# Shaping a minibinder against a DUF7352 protein

A protein surface that mixes acidic and oily side chains poses a chemical problem: a binder must cover the hydrophobic groups without stranding charges away from water. Here that surface belongs to a DUF7352 domain-containing protein from Emilbogenvirinae, and its partner is a 69-residue minibinder. All structures and outcomes below are computed predictions, with no binding measured.

Target sequence: MTDNHTIWKFTILVEDEVEIAIRHGKFVRWLPHGDAVLRHQQIDGLQIDEHVIELWAVVEPHPGVVERRTVHVRGTGHPLGHVGEHIATLRDGIFVWHVFDQVPPTPRRLGSSKPDPRDVNPLASR

Starting binder: MTREEIIAKLRKILQELYKDKPDLYFVFKLDGNRVHLRSARTKELFDRYVKEYGKTGLVLKTEEVLEPQ

Predicted starting complex, target first:
Amino acid sequence: MTDNHTIWKFTILVEDEVEIAIRHGKFVRWLPHGDAVLRHQQIDGLQIDEHVIELWAVVEPHPGVVERRTVHVRGTGHPLGHVGEHIATLRDGIFVWHVFDQVPPTPRRLGSSKPDPRDVNPLASR
Amino acid sequence: MTREEIIAKLRKILQELYKDKPDLYFVFKLDGNRVHLRSARTKELFDRYVKEYGKTGLVLKTEEVLEPQ
Repeated sequence: MTDNHTIWKFTILVEDEVEIAIRHGKFVRWLPHGDAVLRHQQIDGLQIDEHVIELWAVVEPHPGVVERRTVHVRGTGHPLGHVGEHIATLRDGIFVWHVFDQVPPTPRRLGSSKPDPRDVNPLASR
Repeated sequence: MTREEIIAKLRKILQELYKDKPDLYFVFKLDGNRVHLRSARTKELFDRYVKEYGKTGLVLKTEEVLEPQ
């Protein structure tokens, strides 16, 4: 079932943990590449050049589906912690960013794991 | 546009577009009406940005933009 795959770009700010929403598509895998670039915006007469990270993923387009992936970003020499599988290392001027994919469990029950009824948090009723 | 007008517009941008990122520090380098924006989650990275941008232009930090002058 790979004949419906394509590649999408995802743009994030430089943060140590970012949740990426993949709308109208199922996540397949990250490509092992990323770029630190400027995102050019014009807001209220100012030209804003944001420093961002671009990542690319293979996805299967699927209307109405939303999946979420968490990625972690670390600078060289910074504490690593629990970050998952390496996606890419990219240069941003004098900075170097290492980007990791927090890989969830095998997808047979991805996002469908039910909480234990005894562990349901009442504050999660939104 | 004047520096004061630019700061007022940046204040709006922070308050409206980035209000859901209270843990980020923002650094702005001004060059006429062009603004370079970097963000940082840690103070250490923020301080590196402030130092690097200060070599080449006027730098404003989040707190300078949010505080009326």

In the starting model, the binder's second strand pairs with a target strand, flanked by the binder's first and second helices. Each round makes substitutions in the baseline, meaning the best binder so far.

## The helices and the paired strand

Can a variant carrying Leu24Tyr, Thr42Ser and Leu45Phe be expected to out-bind the starting design? Yes, it can, and it becomes the baseline. In the second helix, Leu45 rests against target Phe95 and Trp97, whereas Phe45 reaches a pocket lined by target Val14, Asp16, Val73, Arg74, His78 and Trp97. In the binder's loops, Tyr24 adds a hydrogen bond to target Glu15, and Ser42 grazes target Asp16. Filling the pocket plausibly helps, but the credit cannot be divided.

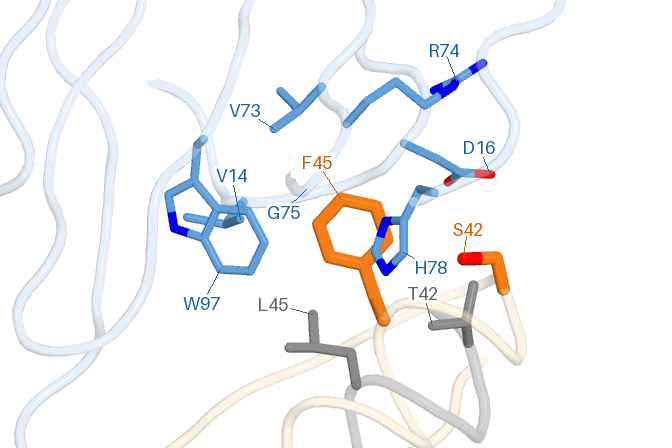
Leu45Phe and Thr42Ser, with old side chains gray, new ones orange, and target residues including Val14, Asp16, His78 and Trp97 blue. Only one of the repeated predictions is pictured each time, with dashes for its possible hydrogen bonds; some don't hold up in repeat predictions, and the text doesn't count them.

Is a gain, a loss or no change predicted from Leu10Tyr? A loss. Either side chain at this first-helix position touches target Leu46, but with tyrosine, binder Met1 and Ile6 lose that leucine and binder Phe28 loses target Ile48. The larger ring may disturb the packing around it.

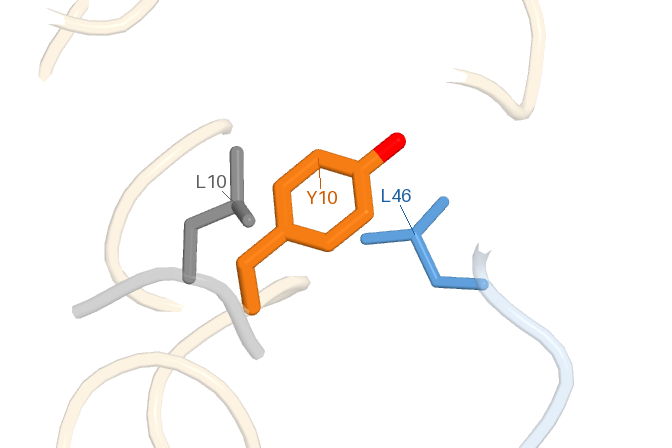
Leu10Tyr beside target Leu46, with the old binder laid onto the new pose.

Can Lys9Arg, Arg38Phe and Glu44Ile together be regarded as beneficial? No, they are predicted to be detrimental. On the binder's strand, Arg38 forms a salt bridge with target Asp92, hydrogen-bonds to target His51 and lies against target Phe95; Phe38 keeps only packing with His51. Binder Arg9 also lacks lysine's salt bridge to target Asp44, and binder Ile44 gives up target Pro79, so several causes are possible.

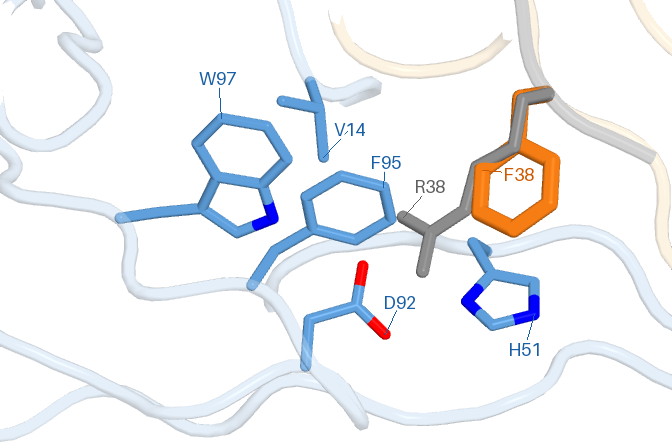
Arg38Phe with target His51, Asp92, Phe95 and Trp97.

Is Phe45Glu affinity-enhancing, affinity-reducing or neutral in the model? Strongly affinity-reducing. The ring's pocket contacts vanish, and a negative charge sits close to target Asp16. Lost hydrophobic packing and charge repulsion probably both contribute, and the baseline keeps Phe45.

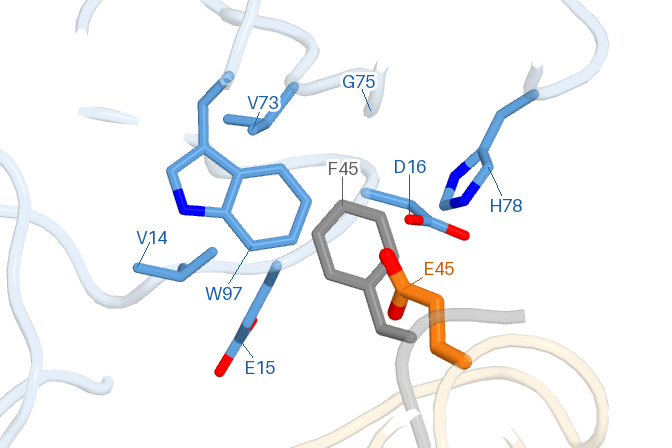
Phe45Glu among target Val14, Asp16, Val73, His78 and Trp97.

Can the Arg34Tyr and Val35Ile variant out-bind the baseline? No, it is predicted to tie, and neither substitution is kept. On the binder's strand, Tyr34 trades a salt bridge with target Asp49 for packing against it and target Gln47. Binder Ile35 maintains backbone pairing and adds contact with target Leu46. These gains and losses may cancel.

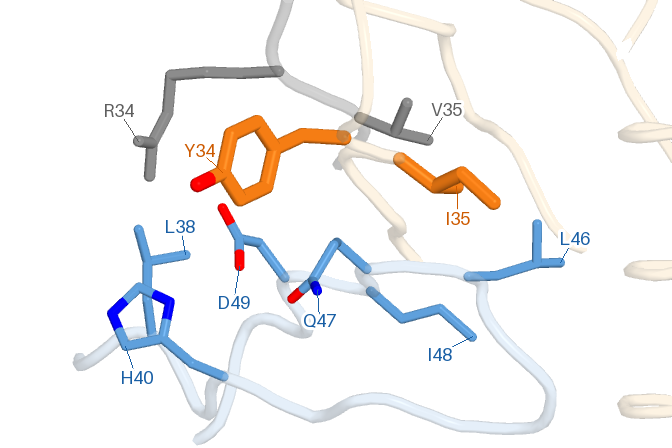
Val35Ile and Arg34Tyr alongside target Leu46, Gln47, Ile48 and Asp49.

## The target's acidic loop and the periphery

Does Ser39Ile bring a gain, a loss or no change? A predicted gain, and Ile39 joins the baseline. Serine at this strand position only brushes target Leu13 and Val14, while isoleucine settles against Leu13. A branched hydrocarbon probably suits this oily part of the loop better than a small hydroxyl does.

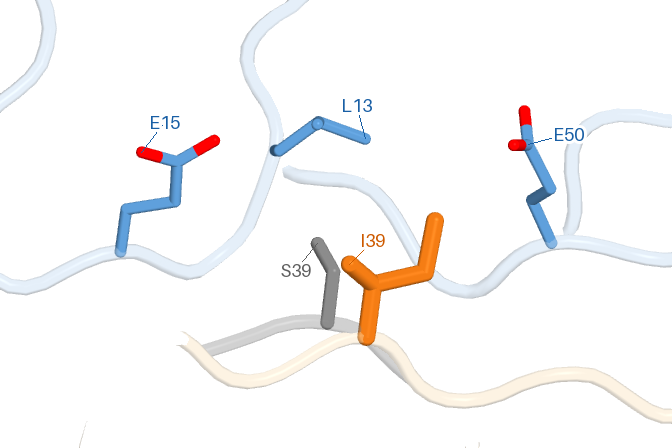
Ser39Ile with target Leu13, Glu15 and Glu50.

Is Arg41Leu beneficial for engaging the target? No, the model finds it detrimental. Arg41, in a binder loop, forms a salt bridge with target Glu15, and leucine finds no lasting contact. A positive charge seems the better match for this acidic stretch.

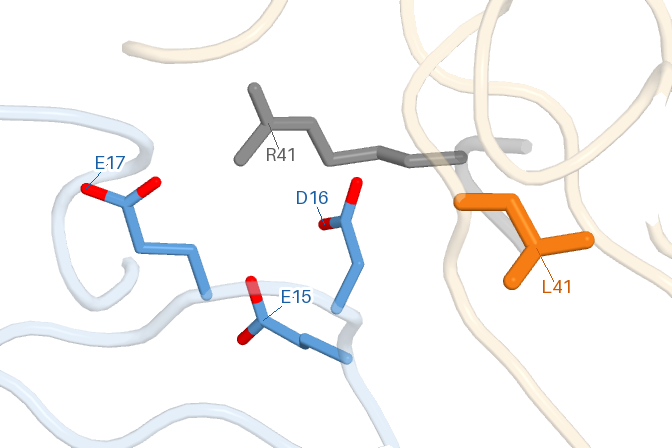
Arg41Leu with target Glu15, Asp16 and Glu17.

Would you class Thr56Glu with Lys61Pro as enhancing, reducing or neutral for affinity? Enhancing, by prediction, and both are carried forward. Neither binder position, one in a loop and one in the third strand, has a stable target contact before or after. The pose shifts: binder Glu52 meets target Ile94 and binder Glu44 meets target Pro79, while hydrogen bonds to target His78 disappear. Direct contacts do not explain this round.

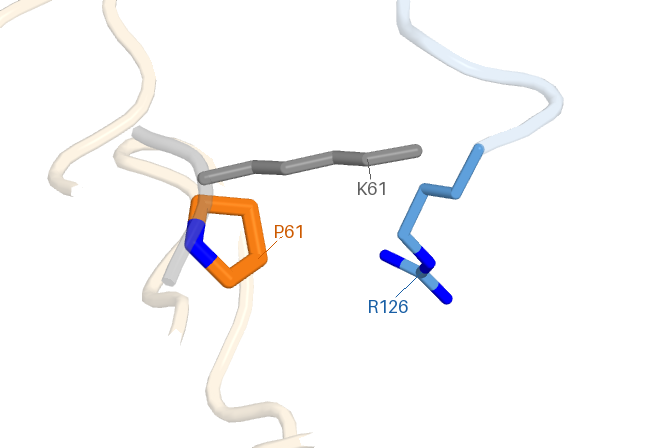
Lys61Pro and target Arg126, with the old binder laid onto the new pose.

Can Arg38Lys with Phe45Ile out-bind this baseline? No, its predicted binding falls far short. Lys38 keeps the positive charge but loses the salt bridge to target Asp92 and the hydrogen bond to target His51. Ile45 stays hydrophobic but no longer reaches target Asp16, Val73 or His78, and the pose moves. Either substitution could be responsible; preserving chemical class does not guarantee preserving contacts.

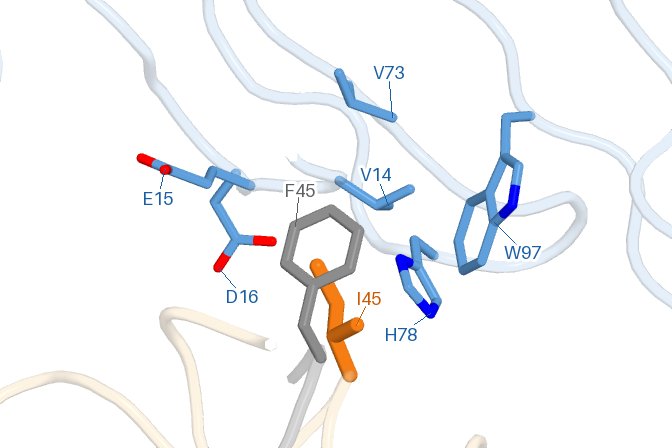
Phe45Ile among target Val14, Glu15, Asp16, Val73, His78 and Trp97.

Gain, loss or no change from Asp23Ser? Essentially no change is predicted, so Asp23 stays. Neither side chain at this binder loop position holds a contact with the target, which fits the result.

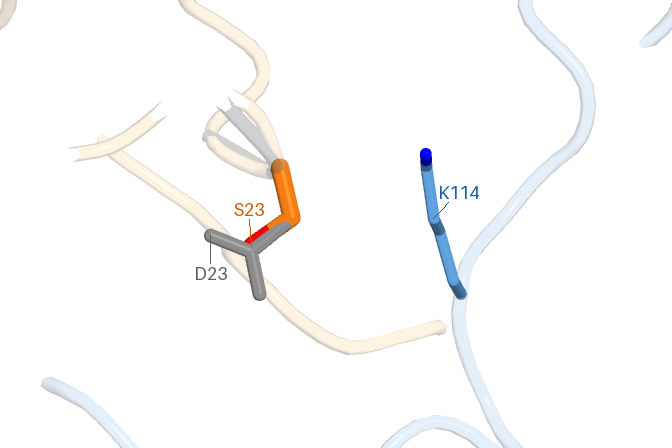
Asp23Ser and target Lys114, with the old binder laid onto the new pose.

## Around the target strand and the binder's connecting loop

Can Leu10Arg be considered beneficial? No, it is computed to be severely detrimental. In this baseline, Leu10 lies against target Ile48. Arginine contacts target Leu46 instead, while binder Ile6 loses that residue and binder Lys9 loses target Asp44. A long, charged side chain probably unsettles this hydrophobic face of the first helix.

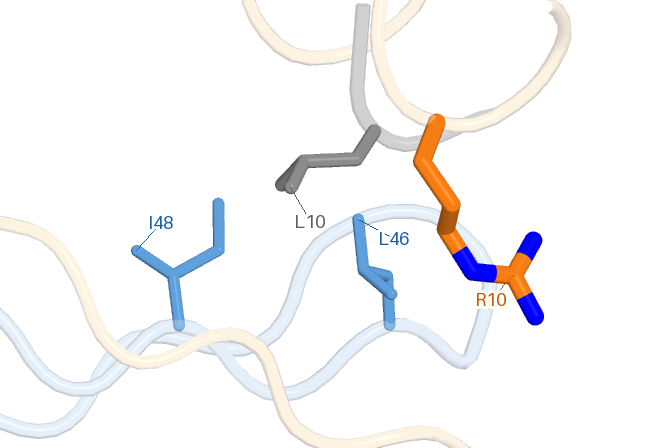
Leu10Arg with target Leu46 and Ile48.

Do Val35Tyr and Ser42Asn together enhance affinity, reduce it or leave it alone? They sharply reduce predicted affinity. Tyr35 preserves strand pairing and adds target Leu46, and Asn42 hydrogen-bonds to target Asp16 as serine does. However, the pose shifts, binder Ile6 leaves target Leu46, and binder Asn33 loses its backbone bond to target Gln47. Crowding by tyrosine is plausible, though this round does not isolate it.

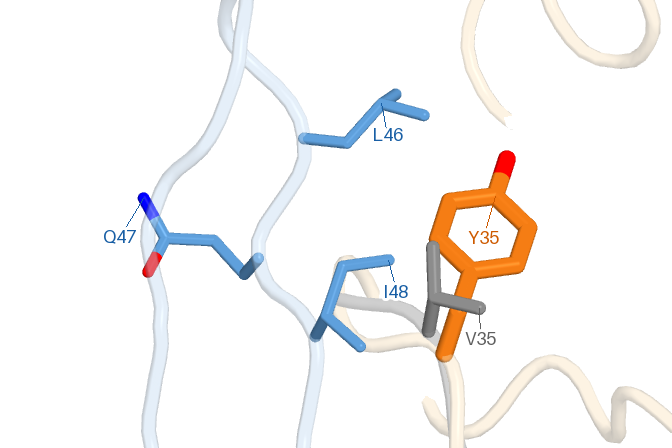
Val35Tyr beside target Leu46, Gln47 and Ile48.

Can the variant with Arg41His and Arg48Ser out-bind the baseline? No, it falls short in the model. Arg41 now only skims target Glu15; His41 gains a hydrogen bond to target Asp16, but binder Ser42 loses its own. In the second helix, Ser48 retains target Phe95 but lacks arginine's contact with target Trp97 and its bond to the backbone of target Thr76. That lost reach may outweigh what histidine adds.

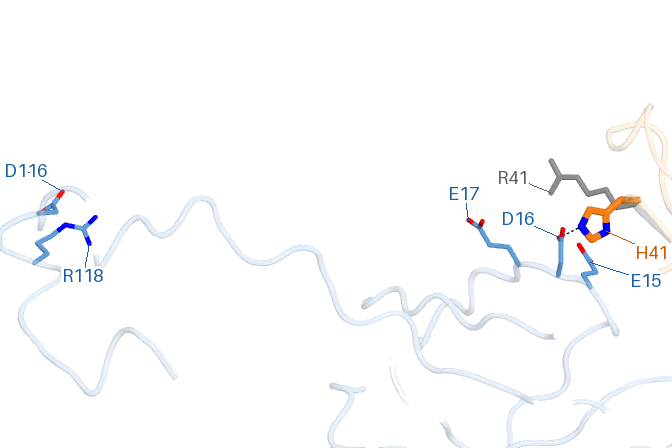
Arg41His with target Glu15, Asp16, Glu17, Asp116 and Arg118.

Is it gain, loss or no change for Ile6Asp with Ser42Ile? A large predicted loss. Ile6 in the first helix covers target Leu46, which aspartate scarcely reaches. Binder Ile42 touches target Asp16 but lacks serine's hydrogen bond. Each looks like a mismatch, one putting charge beside hydrocarbon and the other hydrocarbon beside charge, but their shares are unknown.

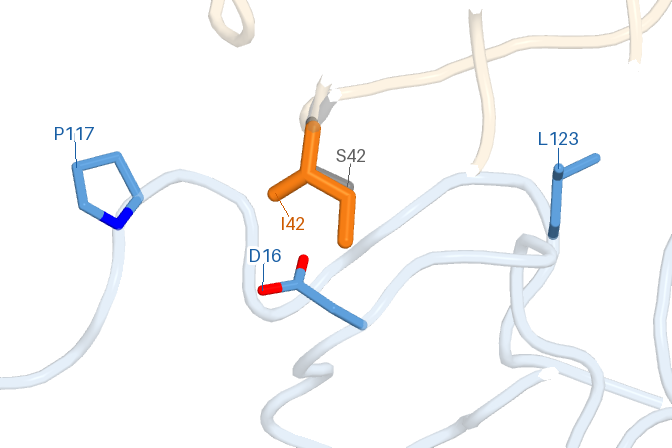
Ser42Ile with target Asp16, Pro117 and Leu123.

Does Arg38Ile count as beneficial for engagement? No, it is predicted to be highly detrimental. Isoleucine still touches target His51 but forfeits the hydrogen bond there, along with the salt bridge to target Asp92 and packing against target Phe95. Made alone, this substitution supports the inference that arginine's reach and charged, hydrogen-bonding tip matter, consistent with the phenylalanine and lysine rounds.

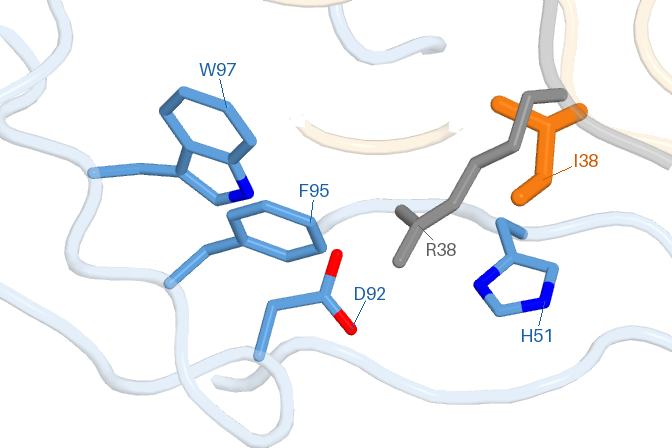
Arg38Ile with target His51, Asp92, Phe95 and Trp97.

How should Leu10Asp with Leu37Phe be classified: enhancing, reducing or neutral? Strongly reducing for predicted affinity. In the baseline, both leucines meet target Ile48, and Leu37 also pairs its backbone with target Asp49 and His51. The variant cannot be placed reliably, so its contacts are unknown. Added charge and bulk may disrupt this hydrophobic cluster.

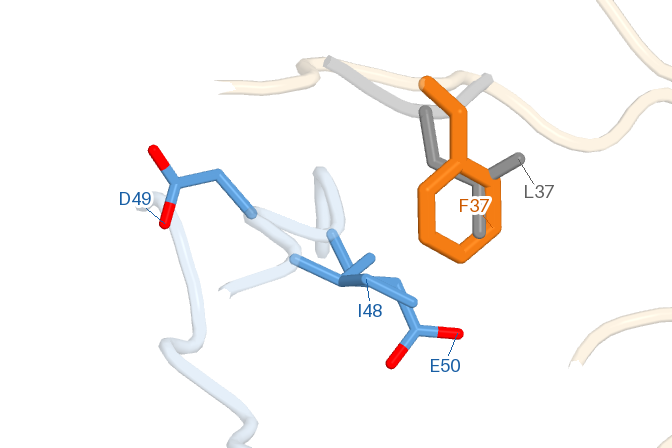
Leu37Phe with target Ile48, Asp49 and Glu50.

## The interface as a whole

The best design carries Leu24Tyr, Ser39Ile, Thr42Ser, Leu45Phe, Thr56Glu and Lys61Pro. It is predicted to bind far better than the start, with a confidently modelled interface.

Final binder: MTREEIIAKLRKILQELYKDKPDYYFVFKLDGNRVHLRIARSKEFFDRYVKEYGKEGLVLPTEEVLEPQ

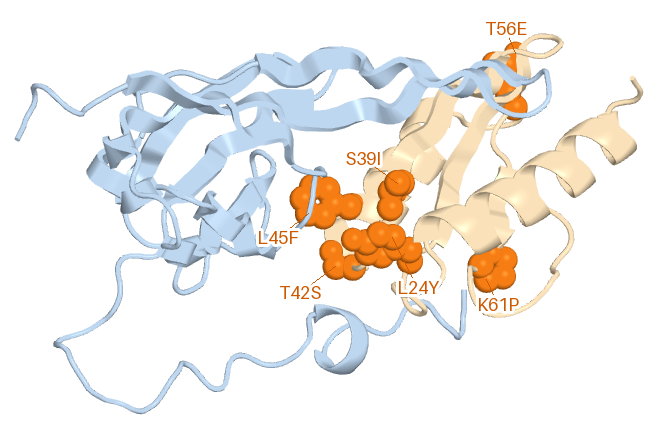
The final complex, with the target pale blue, the binder pale orange and side chains that differ from the start as orange spheres.

The predictions favor a binder strand paired with target Gln47, Asp49 and His51, supported by aliphatic side chains at binder positions 6, 10, 35 and 37 over target Leu46 and Ile48. Single substitutions give the clearest support to binder Leu10 in that cluster, Arg38 reaching target Asp92, Ile39 against target Leu13, Arg41 near the target's acidic loop, and Phe45 in the pocket beside target Trp97.

Evidence for binder Tyr24, Ser42 and Arg48 as hydrogen-bond donors comes only from combined substitutions, as does that for Glu56 and Pro61 outside the interface. The predictions disfavor charge at binder positions 10 and 45, extra bulk at position 10 and possibly 35 and 37, and giving up the polar contacts of Arg38.